# Fitting a nanobody to a MaoC-like domain

A lysine on a surface loop was the landmark of this site on the target, a MaoC-like domain-containing protein from Bacillales. The starting nanobody surrounded it with both framework and CDR residues. All structures and effects described here were computed, not measured by experiment.

Target sequence: MKYHEIMIDEKFKSASYTVTKEEIMEFASQFDPQYMHIDEEKAKQSMFKGIIASGLHTLCISFKLWTDMNILGEDIIAGTGVNNLKFTKPVYPEDTLYVTAEVIKKTDKTKSGEVTLLLTSYNYDDIQVLQAEISALVSK

Starting nanobody: EVQLQASGGGLVQAGGSLRLSCAASRSISDFLIMGWYRQAPGKQRELVASINYNGYKNYPDSVKGRFAISRDNAENTVYLQMNSLKPEDTAVYYCNTLDADLEEFWGQGTQVTVSS

Here is the predicted structure of the unmutated complex.
Amino acid sequence: MKYHEIMIDEKFKSASYTVTKEEIMEFASQFDPQYMHIDEEKAKQSMFKGIIASGLHTLCISFKLWTDMNILGEDIIAGTGVNNLKFTKPVYPEDTLYVTAEVIKKTDKTKSGEVTLLLTSYNYDDIQVLQAEISALVSK
Amino acid sequence: EVQLQASGGGLVQAGGSLRLSCAASRSISDFLIMGWYRQAPGKQRELVASINYNGYKNYPDSVKGRFAISRDNAENTVYLQMNSLKPEDTAVYYCNTLDADLEEFWGQGTQVTVSS
Repeated sequence: MKYHEIMIDEKFKSASYTVTKEEIMEFASQFDPQYMHIDEEKAKQSMFKGIIASGLHTLCISFKLWTDMNILGEDIIAGTGVNNLKFTKPVYPEDTLYVTAEVIKKTDKTKSGEVTLLLTSYNYDDIQVLQAEISALVSK
Repeated sequence: EVQLQASGGGLVQAGGSLRLSCAASRSISDFLIMGWYRQAPGKQRELVASINYNGYKNYPDSVKGRFAISRDNAENTVYLQMNSLKPEDTAVYYCNTLDADLEEFWGQGTQVTVSS
């Protein structure tokens, strides 16, 4: 979709993604090596009672689910920001996630426009686990 | 302000079974995860079972295949079925919950004693 084809309040819903314990621990070992993400025995003793995903991993999954919808397609020029990122609930192994994206802001520019979407990630019980405002420059 | 009431402990011979109950003062559908811990004299408290809101369960190897956690949302109760009990399972058992605001709640302990 080009900048002028995108309307405020448009909503999109993704397919689903099931996260495994193996990929949680692999991601966190590289990018967020906190004990609740990589150490099963310490995670079991914690209030989480087991391994949970890094919030950064949930963000990566959420971007993948958004990108896979191919709404902007090749009309995307560049990502411009992630703002007001919140990790609202833990994500456990075998949780199935999906996202919604809602167009909340458009800023007209000379040769392009910036679009801001409210990205919200849910588990399959429709419990919100993440929310962020994502923005991108889009071709006219 | 969650109250958890654990019950069902007692004295049992080795090889026997017990079922622990943890009744909550509010809907257990509001909890992210619920679990059972135990503490024997002179030992650290250890997790023996957990169940999250999606039904994902976790057990340490020491009880796997012998213990089973379950929940009944209508009764606001979490159960621990303990089979093939051993003297090493003798401990005070505590139920514990984590709610959506990441607040942790503990029940009072119930004594389990397994005689040889």

Numbering runs sequentially along each chain, not by an antibody scheme, and the target's lysine is Lys49. Each mutant was made from and compared with the working design, meaning the best one up to that point.

## Around target Phe48, Tyr92 and Asp95

Asn52→Thr in CDR2 reduced predicted target engagement and was set aside. The asparagine had only grazed target Tyr92 and Asp95. The mutant could not be placed reliably, so there were no new contacts to explain the loss.

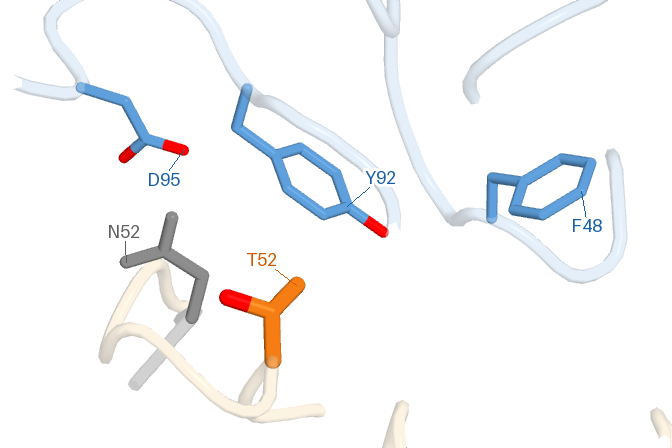
Asn52→Thr, with the old side chain gray, the new one orange, and target Phe48, Tyr92 and Asp95 blue. The close-ups each come from a single predicted structure, whose polar contacts are dashed; a bond that most other predictions lack is treated as absent in the text.

The model said that Ile33→Tyr in CDR1, with Asn96→Ala and Ala100→Trp in CDR3, greatly weakened the interface. Ile33 had rested against target Phe48, Lys49 and Tyr92, Asn96 had hydrogen-bonded to Lys49, and Ala100 had touched target Lys89. No dependable pose emerged. Crowding by the new rings or loss of the hydrogen bond could each have been responsible.

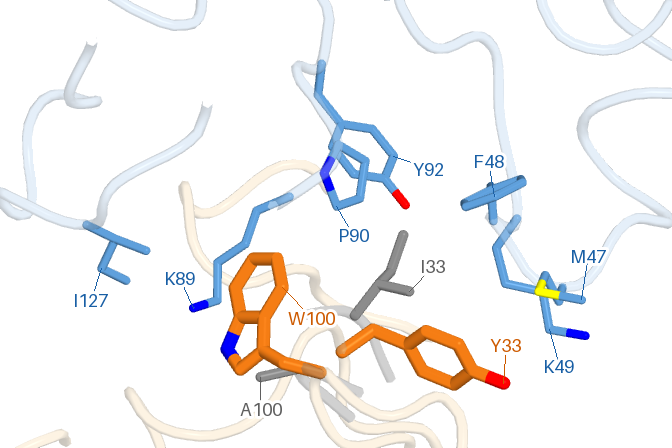
Ile33→Tyr and Ala100→Trp beside target Phe48, Lys49, Lys89 and Tyr92.

Phe31→Leu in CDR1 gave a tighter predicted binder, which became the working design. Neither side chain made a lasting contact with the target, so any benefit was presumably indirect, perhaps through the shape of the loop.

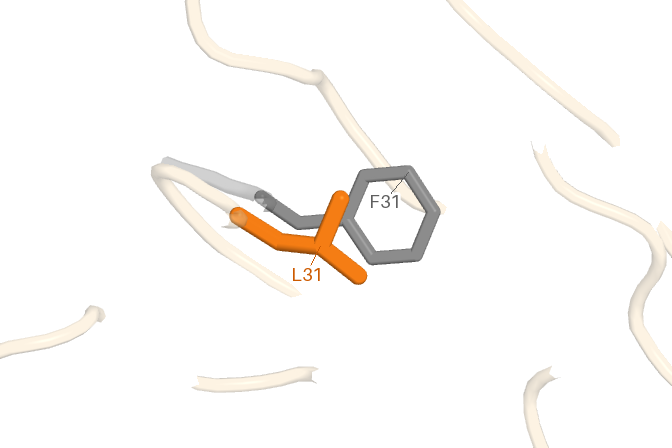
Phe31→Leu, with no target residue near enough to be drawn.

Asp30→Ser and Ile33→Val in CDR1, with Tyr53→His in CDR2, improved predicted engagement, and all three were kept. Position 30 had no steady partner before or after. The smaller Val33 let go of target Phe48 but stayed against Lys49 and Tyr92.

Tyr53 had hydrogen-bonded to target Asp95 and Asn123, whereas histidine bonded to Asp95 and Asp125 while still leaning on Asn123. With two ring nitrogens, histidine plausibly suited this acidic patch. Binder Asn54 also gained a hydrogen bond to the backbone of target Pro93, and the binder's Ala100 backbone gained one to target Lys89. No single mutation could be given the credit.

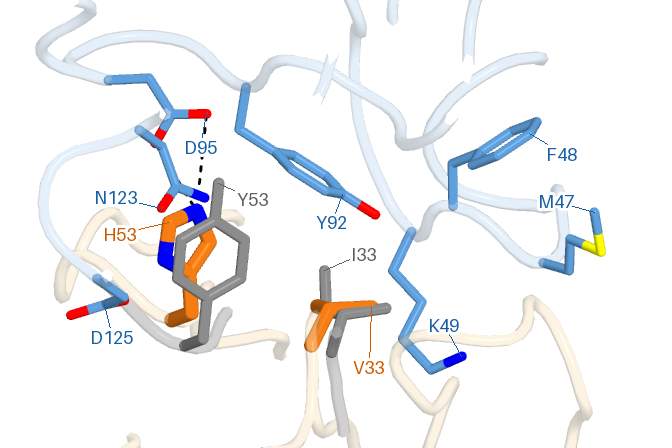
Tyr53→His and Ile33→Val with target Lys49, Tyr92, Asp95, Asn123 and Asp125.

## The target's Lys49 loop

In the model, Gly35→Glu in CDR1, Asn52→Leu and Ala100→Glu together weakened the interface and were dropped. Glu35 formed salt bridges with target Lys44 and Lys49, where glycine had hardly reached Lys49. Positions 52 and 100 kept their contacts with target Tyr92 and Lys89, respectively. However, framework Tyr37 exchanged its packing on Lys49 for a hydrogen bond, and framework Leu47 lost both its Lys49 contact and its backbone bond to target Gln45. The salt bridges may not have repaid that disturbance.

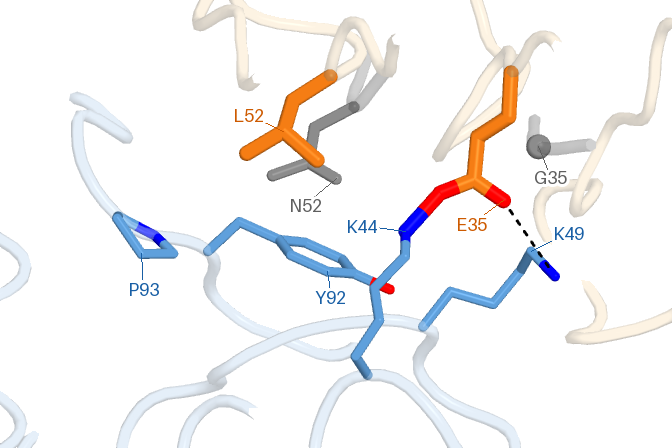
Asn52→Leu and Gly35→Glu with target Lys44, Lys49, Tyr92 and Pro93.

Leu98→Glu in CDR3 produced a looser predicted binder. Leucine had nestled against target Met47 and Phe48, which glutamate only skimmed, and binder Glu104 lost its salt bridge to target Lys49. A carboxylate was probably a poor match for this greasy surface.

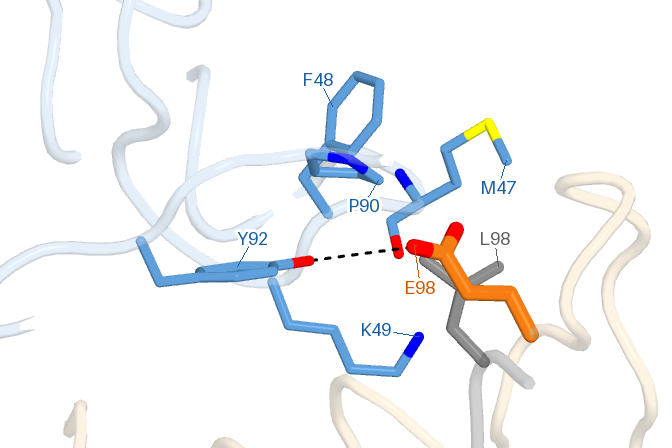
Leu98→Glu next to target Met47, Phe48, Lys49 and Tyr92.

Asn96→Tyr sharply reduced predicted engagement. Asparagine had both hydrogen-bonded to target Lys49 and lain against it, while the mutant had no trustworthy placement. The likely reading was that a large ring could not replace a compact amide so close to the lysine.

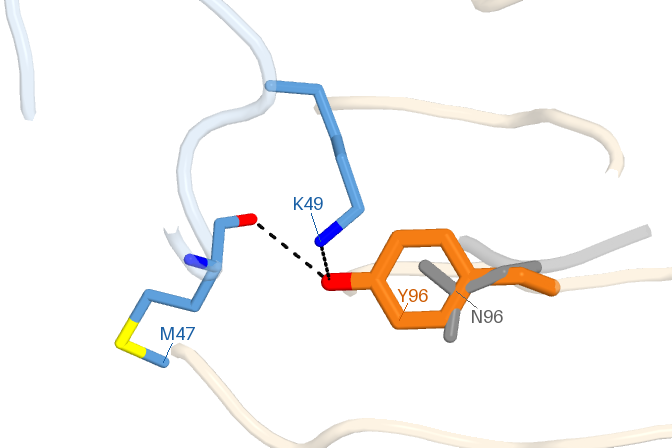
Asn96→Tyr with target Met47 and Lys49.

## Along target Tyr92, Pro93 and Glu94

According to the model, Tyr56→Lys in CDR2 weakened the interface. Tyrosine had covered target Pro93 and Glu94. Lysine kept only Pro93 and formed no salt bridge with the glutamate, while binder Asn58 lost touch with target Lys44. A broad ring apparently served better here than a complementary charge.

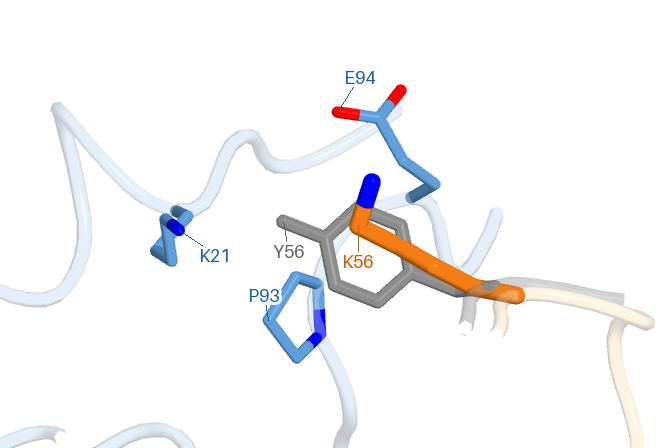
Tyr56→Lys near target Lys21, Pro93 and Glu94.

Val33→Met and Tyr56→Arg, with Leu102→Ile in CDR3, gave a far looser predicted binder. The old residues had met the target at Lys49 and Tyr92, at Pro93 and Glu94, and at Pro90, respectively. The new arrangement was too uncertain to interpret. As with the earlier tyrosine, enlarging position 33 may have caused crowding, although neither change was tested alone.

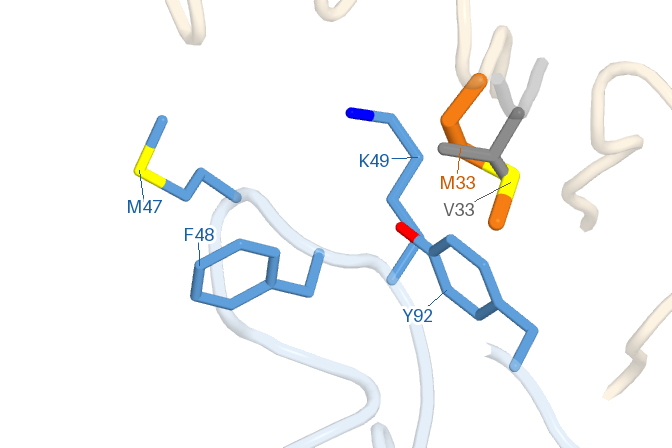
Val33→Met among target Met47, Phe48, Lys49 and Tyr92.

Asn52→Thr, now made on the updated working design, improved predicted engagement and was carried forward. Both side chains sat against target Tyr92, so the contacts did not explain the gain. The same mutation had hurt the starting design, which suggested that its value depended on the intervening changes, possibly those at positions 33 and 53.

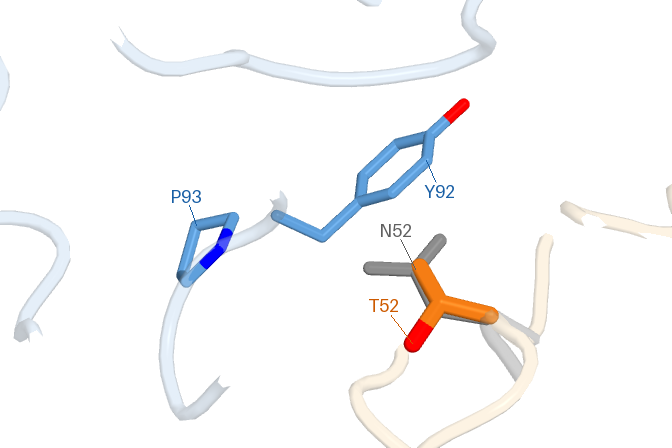
Asn52→Thr beside target Tyr92 and Pro93.

## From target Pro90 back to Met47 and Lys49

The model indicated that Tyr59→Lys in CDR2, with Leu98→Pro and Leu102→Phe, weakened the interface. Position 59 kept its backbone hydrogen bond to target Lys44. Proline gave up leucine's snug fit on target Met47 and Phe48, and Phe102 settled on that pair instead of Pro90. Binder Ala100 also lost its backbone bond to target Lys89, suggesting that CDR3 had shifted.

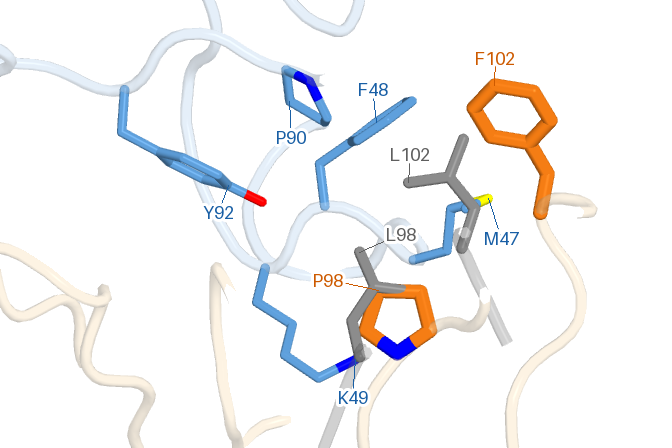
Leu98→Pro and Leu102→Phe with target Met47, Phe48, Lys49 and Pro90.

Leu32→Arg in CDR1, Thr52→Met in CDR2 and Thr97→Tyr in CDR3 greatly reduced predicted engagement. Position 32 left target Pro90 for Ile127, position 52 stayed on target Tyr92, and position 97 still only brushed Lys49. Binder Asp101 gained a salt bridge to target Lys89, but His53 came away from target Asn123. The lost packing may have outweighed the new charge pair.

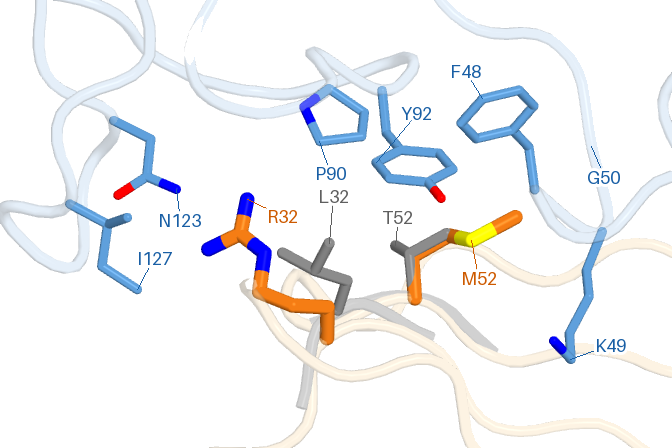
Leu32→Arg and Thr52→Met with target Pro90, Tyr92, Asn123 and Ile127.

Tyr59→Gln, Asn96→Glu and Leu102→Tyr yielded a binder expected to hold less tightly. The backbone bond at position 59 survived, and Tyr102 reached target Phe48 as well as Pro90. Glu96 replaced asparagine's hydrogen bond and packing with a salt bridge to target Lys49, but binder Glu104 lost its own bridge, and framework Leu47 lost its bond to target Gln45. The two glutamates may have competed for one lysine.

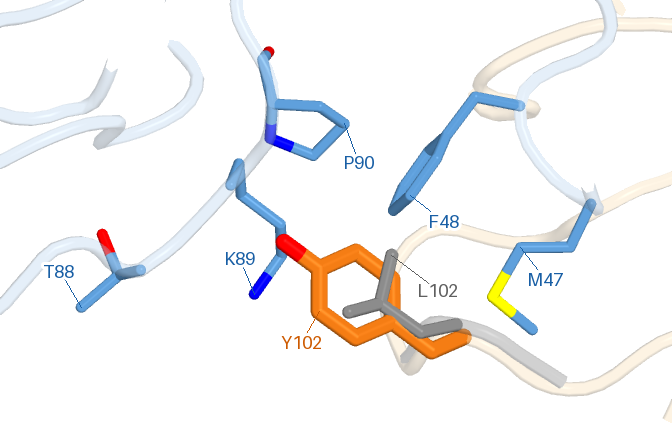
Leu102→Tyr near target Met47, Phe48, Lys89 and Pro90.

Ser50→Asp in CDR2 severely weakened the modelled interface. Serine had tucked against target Lys49 and hydrogen-bonded to its backbone, whereas aspartate made only glancing contact. Framework Tyr37 and Leu47 also lost their packing on the lysine, and new contacts, including a bond from binder Tyr56 to target Lys21, did not compensate. Aspartate is larger and lacks serine's hydroxyl donor, which probably mattered more than its opposite charge to the lysine.

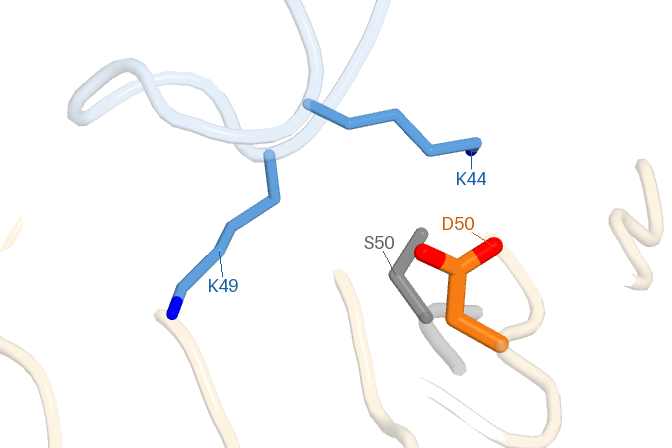
Ser50→Asp with target Lys44 and Lys49.

Leu98→Ile, Leu102→Met and Glu104→Tyr, all in CDR3, lowered predicted engagement. Ile98 sat only loosely on target Met47 and Phe48, although Met102 added both to the existing Pro90 contact. Tyr104 stayed against Met47 and bonded to its backbone, but could not keep the salt bridge to Lys49. Either that loss or the poorer fit at position 98 could have accounted for the result.

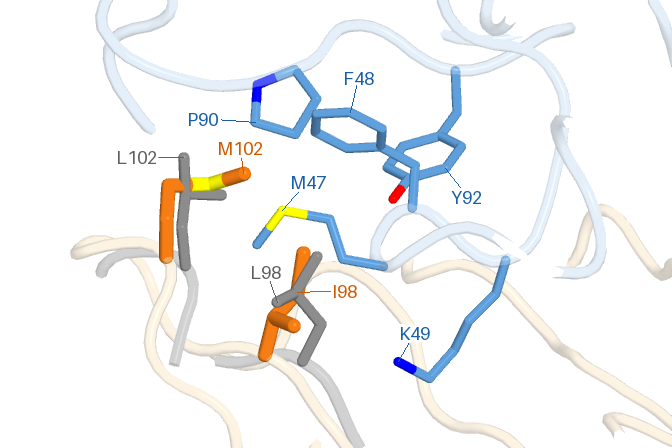
Leu98→Ile and Leu102→Met with target Met47, Phe48, Lys49 and Pro90.

## The whole interface

The best design carried Asp30→Ser, Phe31→Leu, Ile33→Val, Asn52→Thr and Tyr53→His. It was predicted to engage the target far better than the starting nanobody, with moderate confidence in the modelled interface.

Its sequence: EVQLQASGGGLVQAGGSLRLSCAASRSISSLLVMGWYRQAPGKQRELVASITHNGYKNYPDSVKGRFAISRDNAENTVYLQMNSLKPEDTAVYYCNTLDADLEEFWGQGTQVTVSS

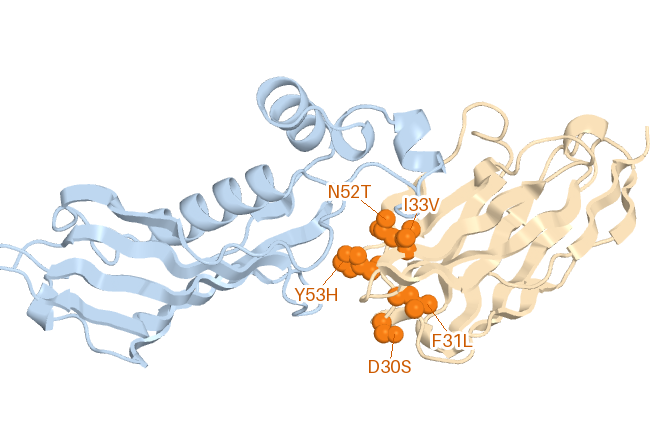
The final complex, with the target pale blue, the binder pale orange and the mutated side chains as orange spheres.

The predictions favored enclosing target Lys49 with small, neutral hydrogen-bonding residues at binder positions 50 and 96, supported by framework Tyr37 and Leu47 and a salt bridge from Glu104. They favored leucine at 98 against target Met47 and Phe48, and tyrosine at 56 over target Pro93 and Glu94. Threonine at 52 suited target Tyr92 only in the later background, and leucine at 31 helped without steady contact. Evidence from combined mutations also pointed to compact Val33, His53 at the target's Asp95 and Asp125, and leucines at 32 and 102 on target Pro90.

The predictions disfavored extra acidic residues around target Lys49, bulk at binder position 96 and probably 33, and giving up close packing for a charge that merely looked complementary.